# Mutating a minibinder against a DUF211 protein

The surface this binder covers is a patch of strands, flanked by loops and the end of a helix, with a mix of charged, polar and nonpolar side chains. It belongs to a DUF211 domain-containing protein from Actinomycetes.

The target sequence: MPVRRLVLDIDKTVNEPDLIYLASVIEAVPGVKAVNIAVTEIDIETVGTNVTVEGDAIDVQALTRAVEKTGAVVHSIDEVVAGAYILENKPRSR

The starting minibinder, 85 residues long: GITVEEVERMVKDELRSNTGEIARVRFEVAPDEDPKAWANVGRIAAMLEIRALRKEGILYRIEKVEIVEEDGASYVVVEARRLPQ

Folding the sequences together gives this model.
Amino acid sequence: MPVRRLVLDIDKTVNEPDLIYLASVIEAVPGVKAVNIAVTEIDIETVGTNVTVEGDAIDVQALTRAVEKTGAVVHSIDEVVAGAYILENKPRSR
Amino acid sequence: GITVEEVERMVKDELRSNTGEIARVRFEVAPDEDPKAWANVGRIAAMLEIRALRKEGILYRIEKVEIVEEDGASYVVVEARRLPQ
Repeated sequence: MPVRRLVLDIDKTVNEPDLIYLASVIEAVPGVKAVNIAVTEIDIETVGTNVTVEGDAIDVQALTRAVEKTGAVVHSIDEVVAGAYILENKPRSR
Repeated sequence: GITVEEVERMVKDELRSNTGEIARVRFEVAPDEDPKAWANVGRIAAMLEIRALRKEGILYRIEKVEIVEEDGASYVVVEARRLPQ
């Protein structure tokens, strides 16, 4: 069952990884085509982000590992969309 | 190698069970992993738990997060100081 969209709550330190680097690491994961990162919370020494990932057959385990290797923490996966294309009514052919 | 979930558990358990001035967590970083990234994981885990404990009226401040090389292995050490009310 191909994963096409994920929404993640990712926590990081204020300084590392920087958001552009984090986005580049996530974009490089097999199946990822687009990444959005929005800062949602700033606390002492930590920043919380809402990360939306879209693609085709996203490798979720590889994504999690790639994020963690930067020193960020995947706090939760808040949304998963799998199967048919997001926001489109046209089925994919095989 | 240690997982993020294991680091989070170690930090939670230590900060919640500590009766002294300093809570300390130490864990080994696998040879093929980046100690700086794991130091950041340790810091995030501590800050998240400190935030949770603050809501319960228990106050901590991170004292240090450091990487220690010992016997050819890398370790992360996270220390937090319990603050008076």

Every structure and every effect on binding here is computed, reflecting a structure prediction model's judgment of the interface and not a measurement. Each mutant is made from the best design so far, called the reference, and compared with it.

## I44->Y

The first mutant carries I44->Y in the binder's second helix, and it is a poorer predicted binder than the starting design. A compact, branched side chain becomes a large aromatic ring with a hydroxyl. Neither design can be placed reliably on the target, so contacts cannot explain the difference.

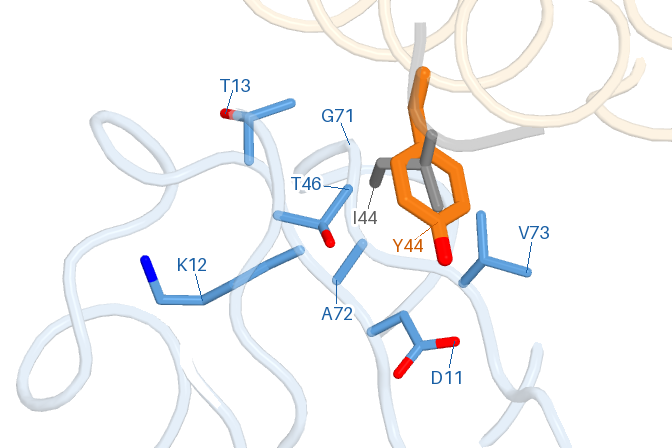
Binder mutation I44->Y near target D11, K12, T13 and V73, with the old side chain in gray, the new one in orange and target residues in blue. These views use one predicted model apiece and draw its polar contacts as dashes; the text counts only contacts that most of the models share.

## N40->E/V41->A

Changing two neighbors in helix 2, N40->E/V41->A, is computed to be unfavorable. One mutation replaces a neutral amide with a negative charge, and the other trims away nonpolar surface. Either could be responsible, and the binder's position remains uncertain.

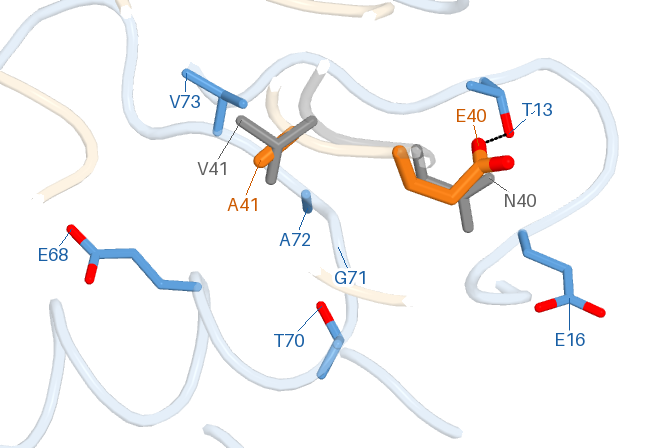
Binder mutations N40->E/V41->A, with target T13, E16, E68, G71 and V73.

## E8->Q/R43->Y

With E8->Q in helix 1 and R43->Y in helix 2, predicted binding is weaker. The binder gives up an acid for an amide and a flexible, basic side chain for a ring. There is no dependable model of the complex to suggest which matters.

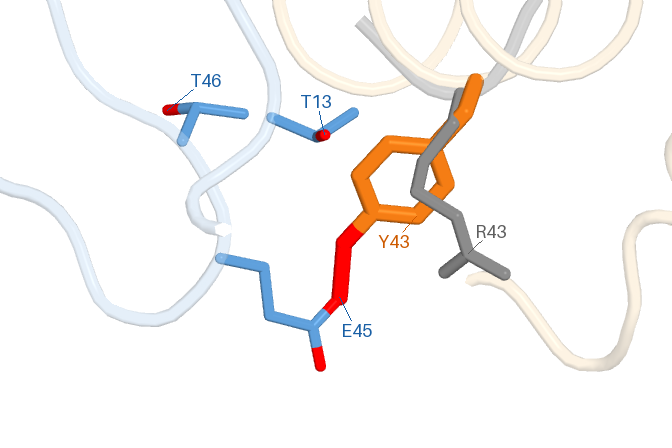
Binder mutation R43->Y beside target T13, E45 and T46.

## A37->V

A37->V, early in helix 2, is predicted to be harmful. Valine is bulkier than alanine and branches close to the backbone, which generally suits a helix less well. That may be the cost, though there are no trustworthy contacts to consult.

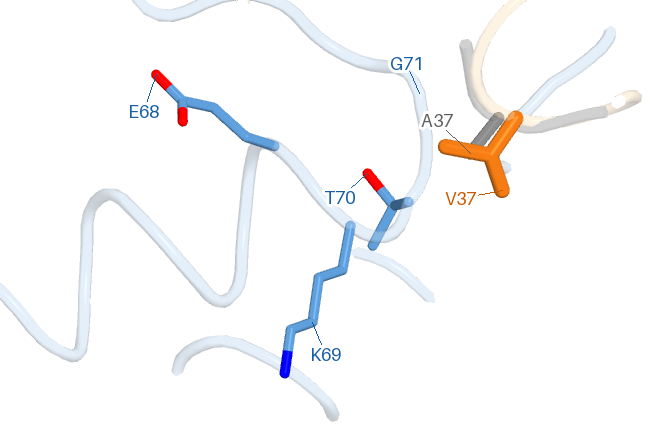
Binder mutation A37->V near target E68, K69, T70 and G71.

## R43->K

The conservative swap R43->K in helix 2 is predicted to be neutral. It keeps a long side chain with a positive charge, and the binder still has no settled place on the target. The starting design remains the reference.

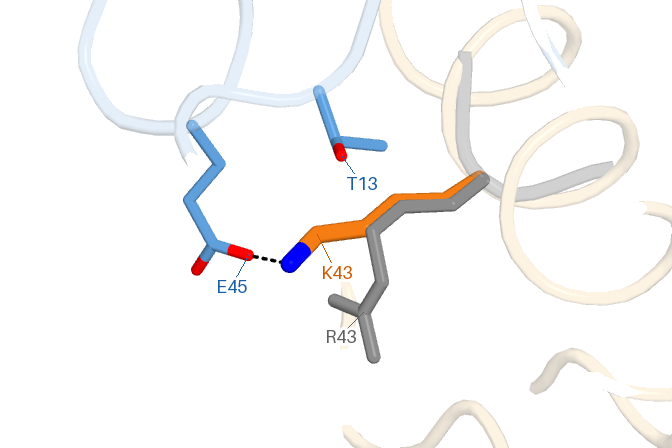
Binder mutation R43->K, with target T13 and E45.

## E33->D/L48->H

Combining E33->D in a loop with L48->H in helix 2 gives a far better predicted binder. The design now has a well-defined position, with helix 2 lying across the target. Binder H48 rests against target D11 and forms a hydrogen bond with it, while binder D33 makes no consistent contact.

Leucine has nothing to offer a carboxylate, whereas histidine can donate a hydrogen bond. That makes L48->H the likelier cause, although neither mutation is tested alone. Both carry forward into the new reference.

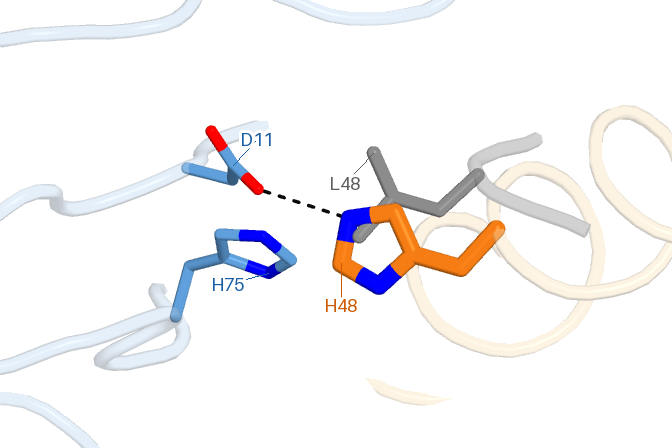
Binder mutation L48->H beside target D11 and H75.

## V4->A/I44->M

V4->A/I44->M, which alters helices 1 and 2, is computed to be highly unfavorable. In the reference, binder V4 lies against target E68 and V73, and binder I44 nestles among target D11, K12, T13 and V73. The mutant can no longer be placed with confidence. A shorter alanine and a more flexible methionine could each loosen the packing around target V73, but their effects cannot be separated.

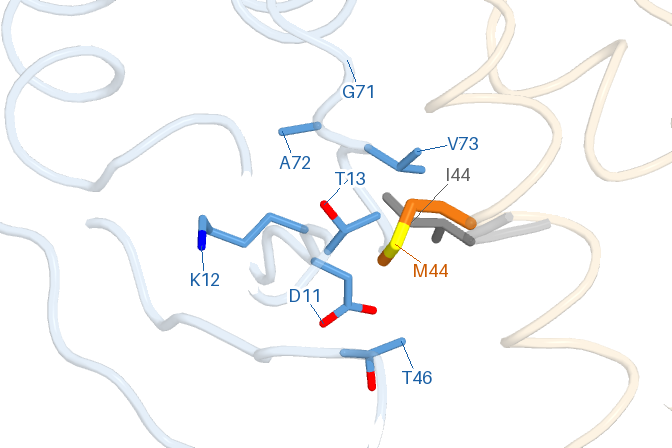
Binder mutation I44->M among target D11, K12, T13 and V73.

## A37->V/R43->Q

Predicted binding is much weaker with A37->V/R43->Q, both in helix 2. In the reference, binder A37 just grazes target K69, T70 and G71, while binder R43 leans on target T13 and forms a salt bridge with target E45. The mutant has no clear binding position. Valine may crowd the end of the target's helix, and neutral glutamine cannot make the salt bridge, so both are plausible causes.

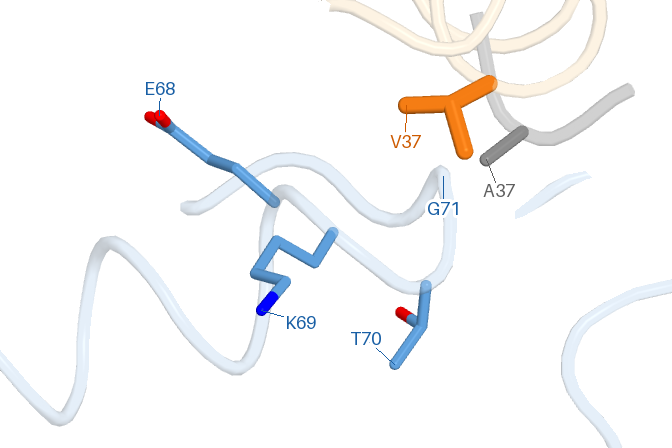
Binder mutation A37->V, with target E68, K69, T70 and G71.

## D71->G

D71->G, in a binder loop, is predicted to be harmless. Neither the aspartate nor the glycine keeps up any contact with the target, which probably explains why losing a charge and adding flexibility matters so little. With no gain, the mutation is not kept.

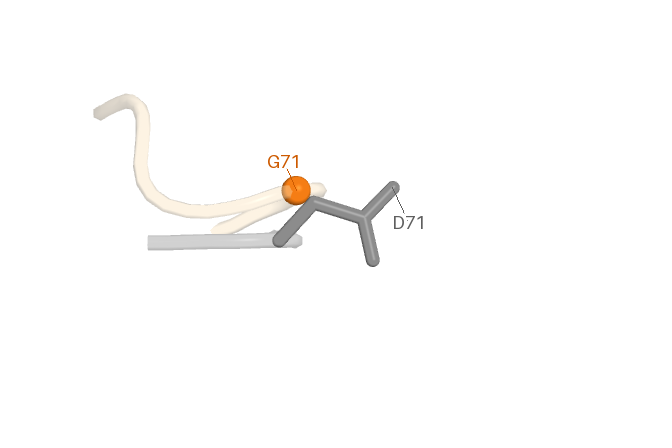
Binder mutation D71->G, with no target residue close enough to draw.

## R51->Y

Further along helix 2, R51->Y is predicted to be strongly deleterious. The arginine lies against target D43, pairs with its negative charge and forms a hydrogen bond to target T46. With tyrosine, the binder's placement becomes unreliable. A rigid, uncharged ring is presumably a poor substitute for a flexible, positive side chain beside this acidic loop.

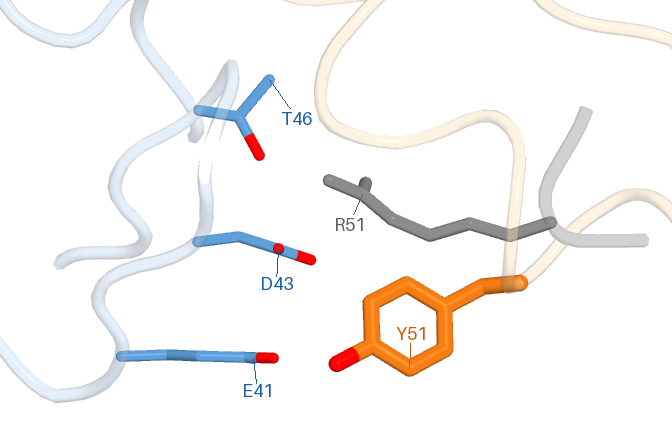
Binder mutation R51->Y laid onto the reference pose, near target E41, D43 and T46.

## V41->I

The helix 2 mutation V41->I is computed to be favorable. Valine touches target G71 and V73, and isoleucine keeps those contacts while also reaching target E68. Elsewhere, binder H48 comes to rest against target H75.

The added carbon seems to fill spare room while preserving the branched, nonpolar character that suits target V73. Even a glutamate such as E68 offers a hydrocarbon stem for packing. This mutant becomes the reference, carrying I41 along with D33 and H48.

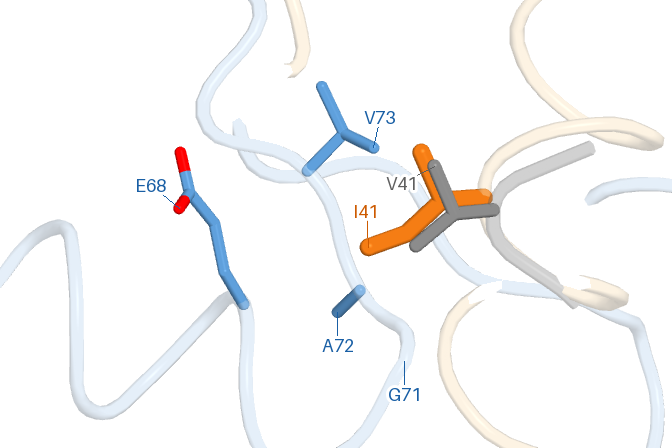
Binder mutation V41->I beside target E68, G71, A72 and V73.

## I44->Q

I44->Q produces a far poorer predicted binder. The isoleucine sits in the middle of the interface, against target D11, K12, T13 and V73, and with glutamine no convincing complex emerges. Although most of those neighbors are polar, what they present to this position may be largely carbon, leaving an amide without good hydrogen bond partners.

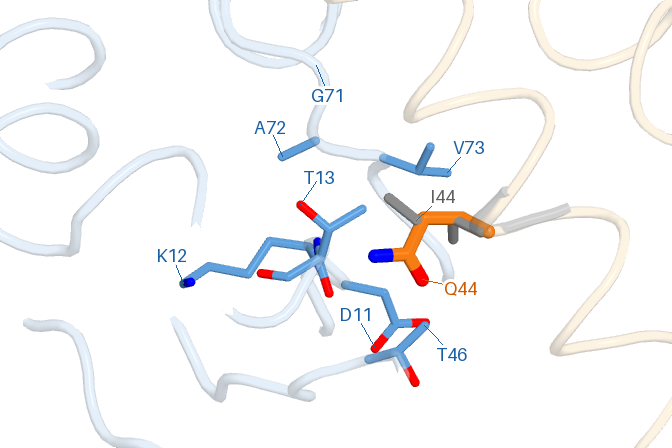
Binder mutation I44->Q laid onto the reference pose, among target D11, K12, T13 and V73.

## K36->P/M47->A

Together, the helix 2 mutations K36->P/M47->A are predicted to be neutral. Proline gives up the lysine's salt bridge to target E16 and makes no lasting contact of its own. Methionine touches target E45 and T46, while alanine reaches only E45. Binder H48 also loses touch with target H75, and binder I62 settles against target E45.

Either the lost contacts contribute little or other changes offset them. Proline is probably tolerated because it sits near the start of the helix, where its missing backbone hydrogen matters least. The reference is unchanged.

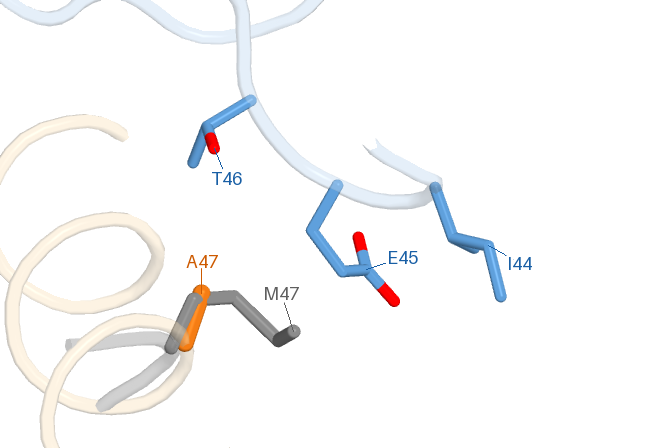
Binder mutation M47->A beside the target's own I44, E45 and T46.

## R43->K

Made in the current reference, R43->K leaves predicted binding about the same. Like arginine, lysine lies along target T13 and forms a salt bridge with target E45. The position appears to be served by any suitably long, positive side chain. Arginine stays in the reference.

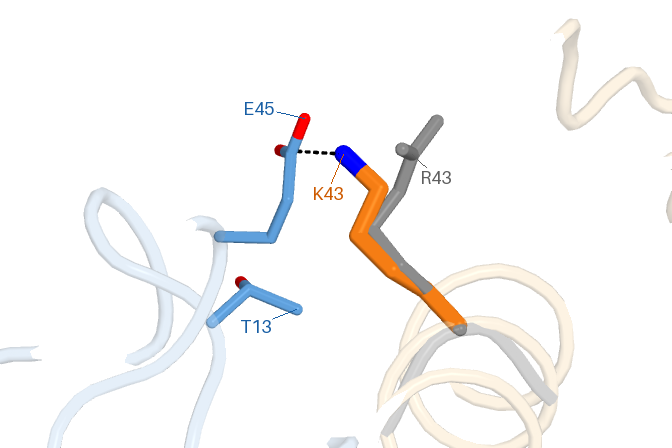
Binder mutation R43->K next to target T13 and E45.

## H48->R

H48->R is predicted to be harmless, though no improvement. Histidine forms a hydrogen bond to target D11 and touches both D11 and H75. Arginine instead forms a salt bridge with D11 and a hydrogen bond to H75, still lying against that ring. Nearby, binder R51 loses its close packing with target D43.

Either side chain can give target D11 a polar partner, which may be why they perform alike. The reference keeps histidine.

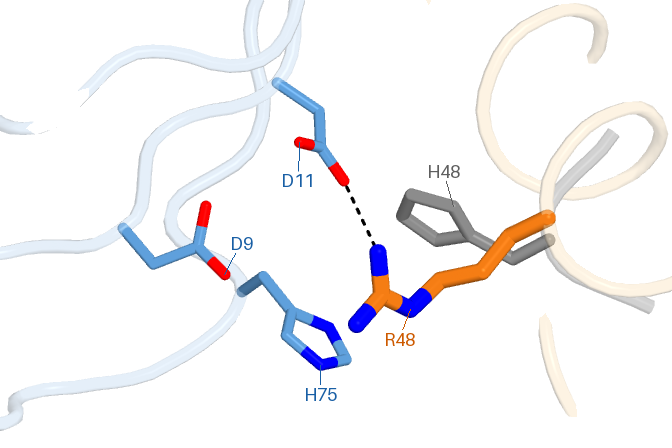
Binder mutation H48->R, with target D9, D11 and H75.

## N40->T

With N40->T in helix 2, predicted binding is far weaker. Both side chains touch target T13 and G71, but the shorter threonine lacks asparagine's hydrogen bond to target E16. The changes spread along the helix: binder R43 parts from target T13 and binder H48 from target H75, while binder R51 gains packing against target T46.

The missing hydrogen bond is a likely cause, perhaps along with a shift in how the helix sits.

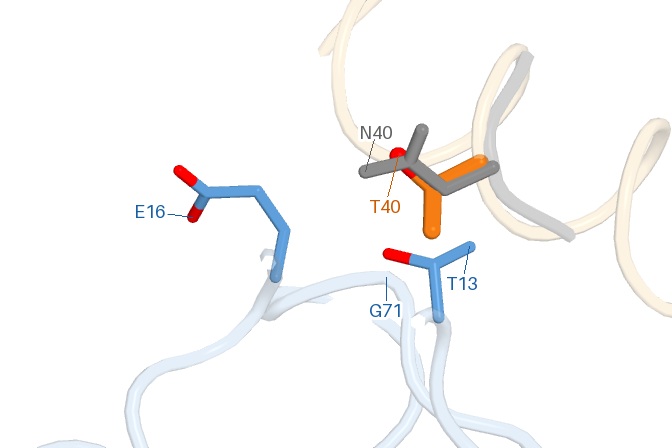
Binder mutation N40->T beside target T13, E16 and G71.

## I44->F

I44->F is computed to be very unfavorable. Isoleucine's fit against target D11, K12, T13 and V73 gives way to a complex with no reliable arrangement. Phenylalanine is also hydrophobic, so that property alone seems insufficient. Its broad, flat ring probably does not fit the space that isoleucine fills.

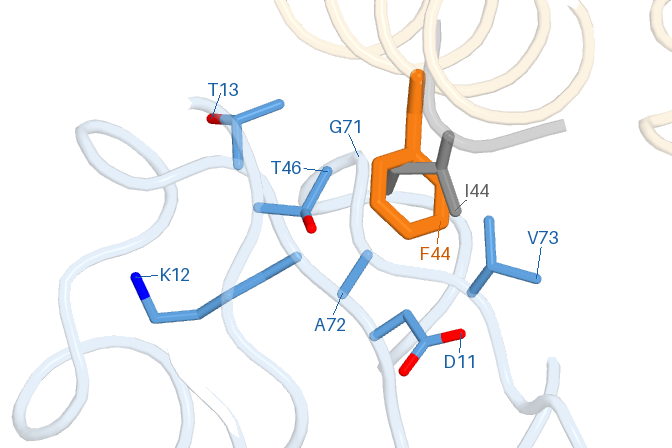
Binder mutation I44->F, with target D11, K12, T13 and V73.

## The final design: E33->D/V41->I/L48->H

The best design overall is the reference established by V41->I, which also carries E33->D/L48->H. It is a far better predicted binder than the starting design, and its interface is modeled with confidence.

The final sequence: GITVEEVERMVKDELRSNTGEIARVRFEVAPDDDPKAWANIGRIAAMHEIRALRKEGILYRIEKVEIVEEDGASYVVVEARRLPQ

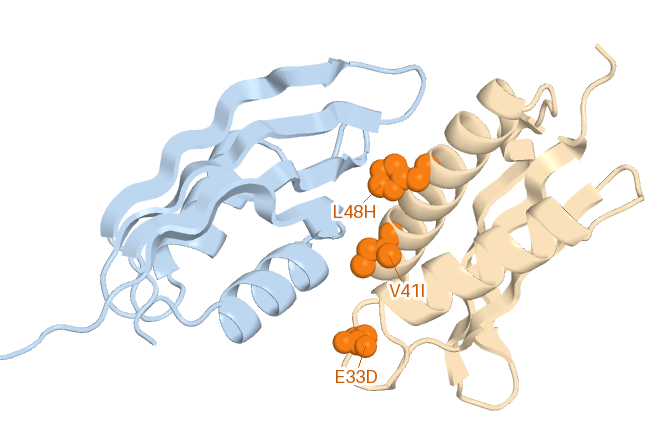
The whole final complex, with the target in pale blue, the binder in pale orange and the side chains that differ from the start as orange spheres.

## What this target wants from a binder

The predictions favor a helix with a closely fitted nonpolar center. Binder I41 and I44, joined by V4 from helix 1, gather around target V73. Isoleucine does better than valine at position 41. At position 44 it beats tyrosine, glutamine and phenylalanine, and methionine also fares badly, though only tested alongside V4->A.

Around that center, the predictions favor hydrogen bond donors and positive charges facing the target's acids. That means asparagine at binder position 40 for target E16, arginine or lysine at 43 for target E45, histidine or arginine at 48 for target D11, and arginine at 51 for target D43 and T46. Binder K36 and M47 also touch the target but appear more forgiving, and binder loop position 71, away from the interface, accepts glycine.

The changes to avoid, by these predictions, are aromatic or polar replacements at binder position 44 and swaps such as N40->T or R51->Y that take a key partner away from a target acid. Alanine also looks safer than valine at binder position 37, close to the end of the target's helix.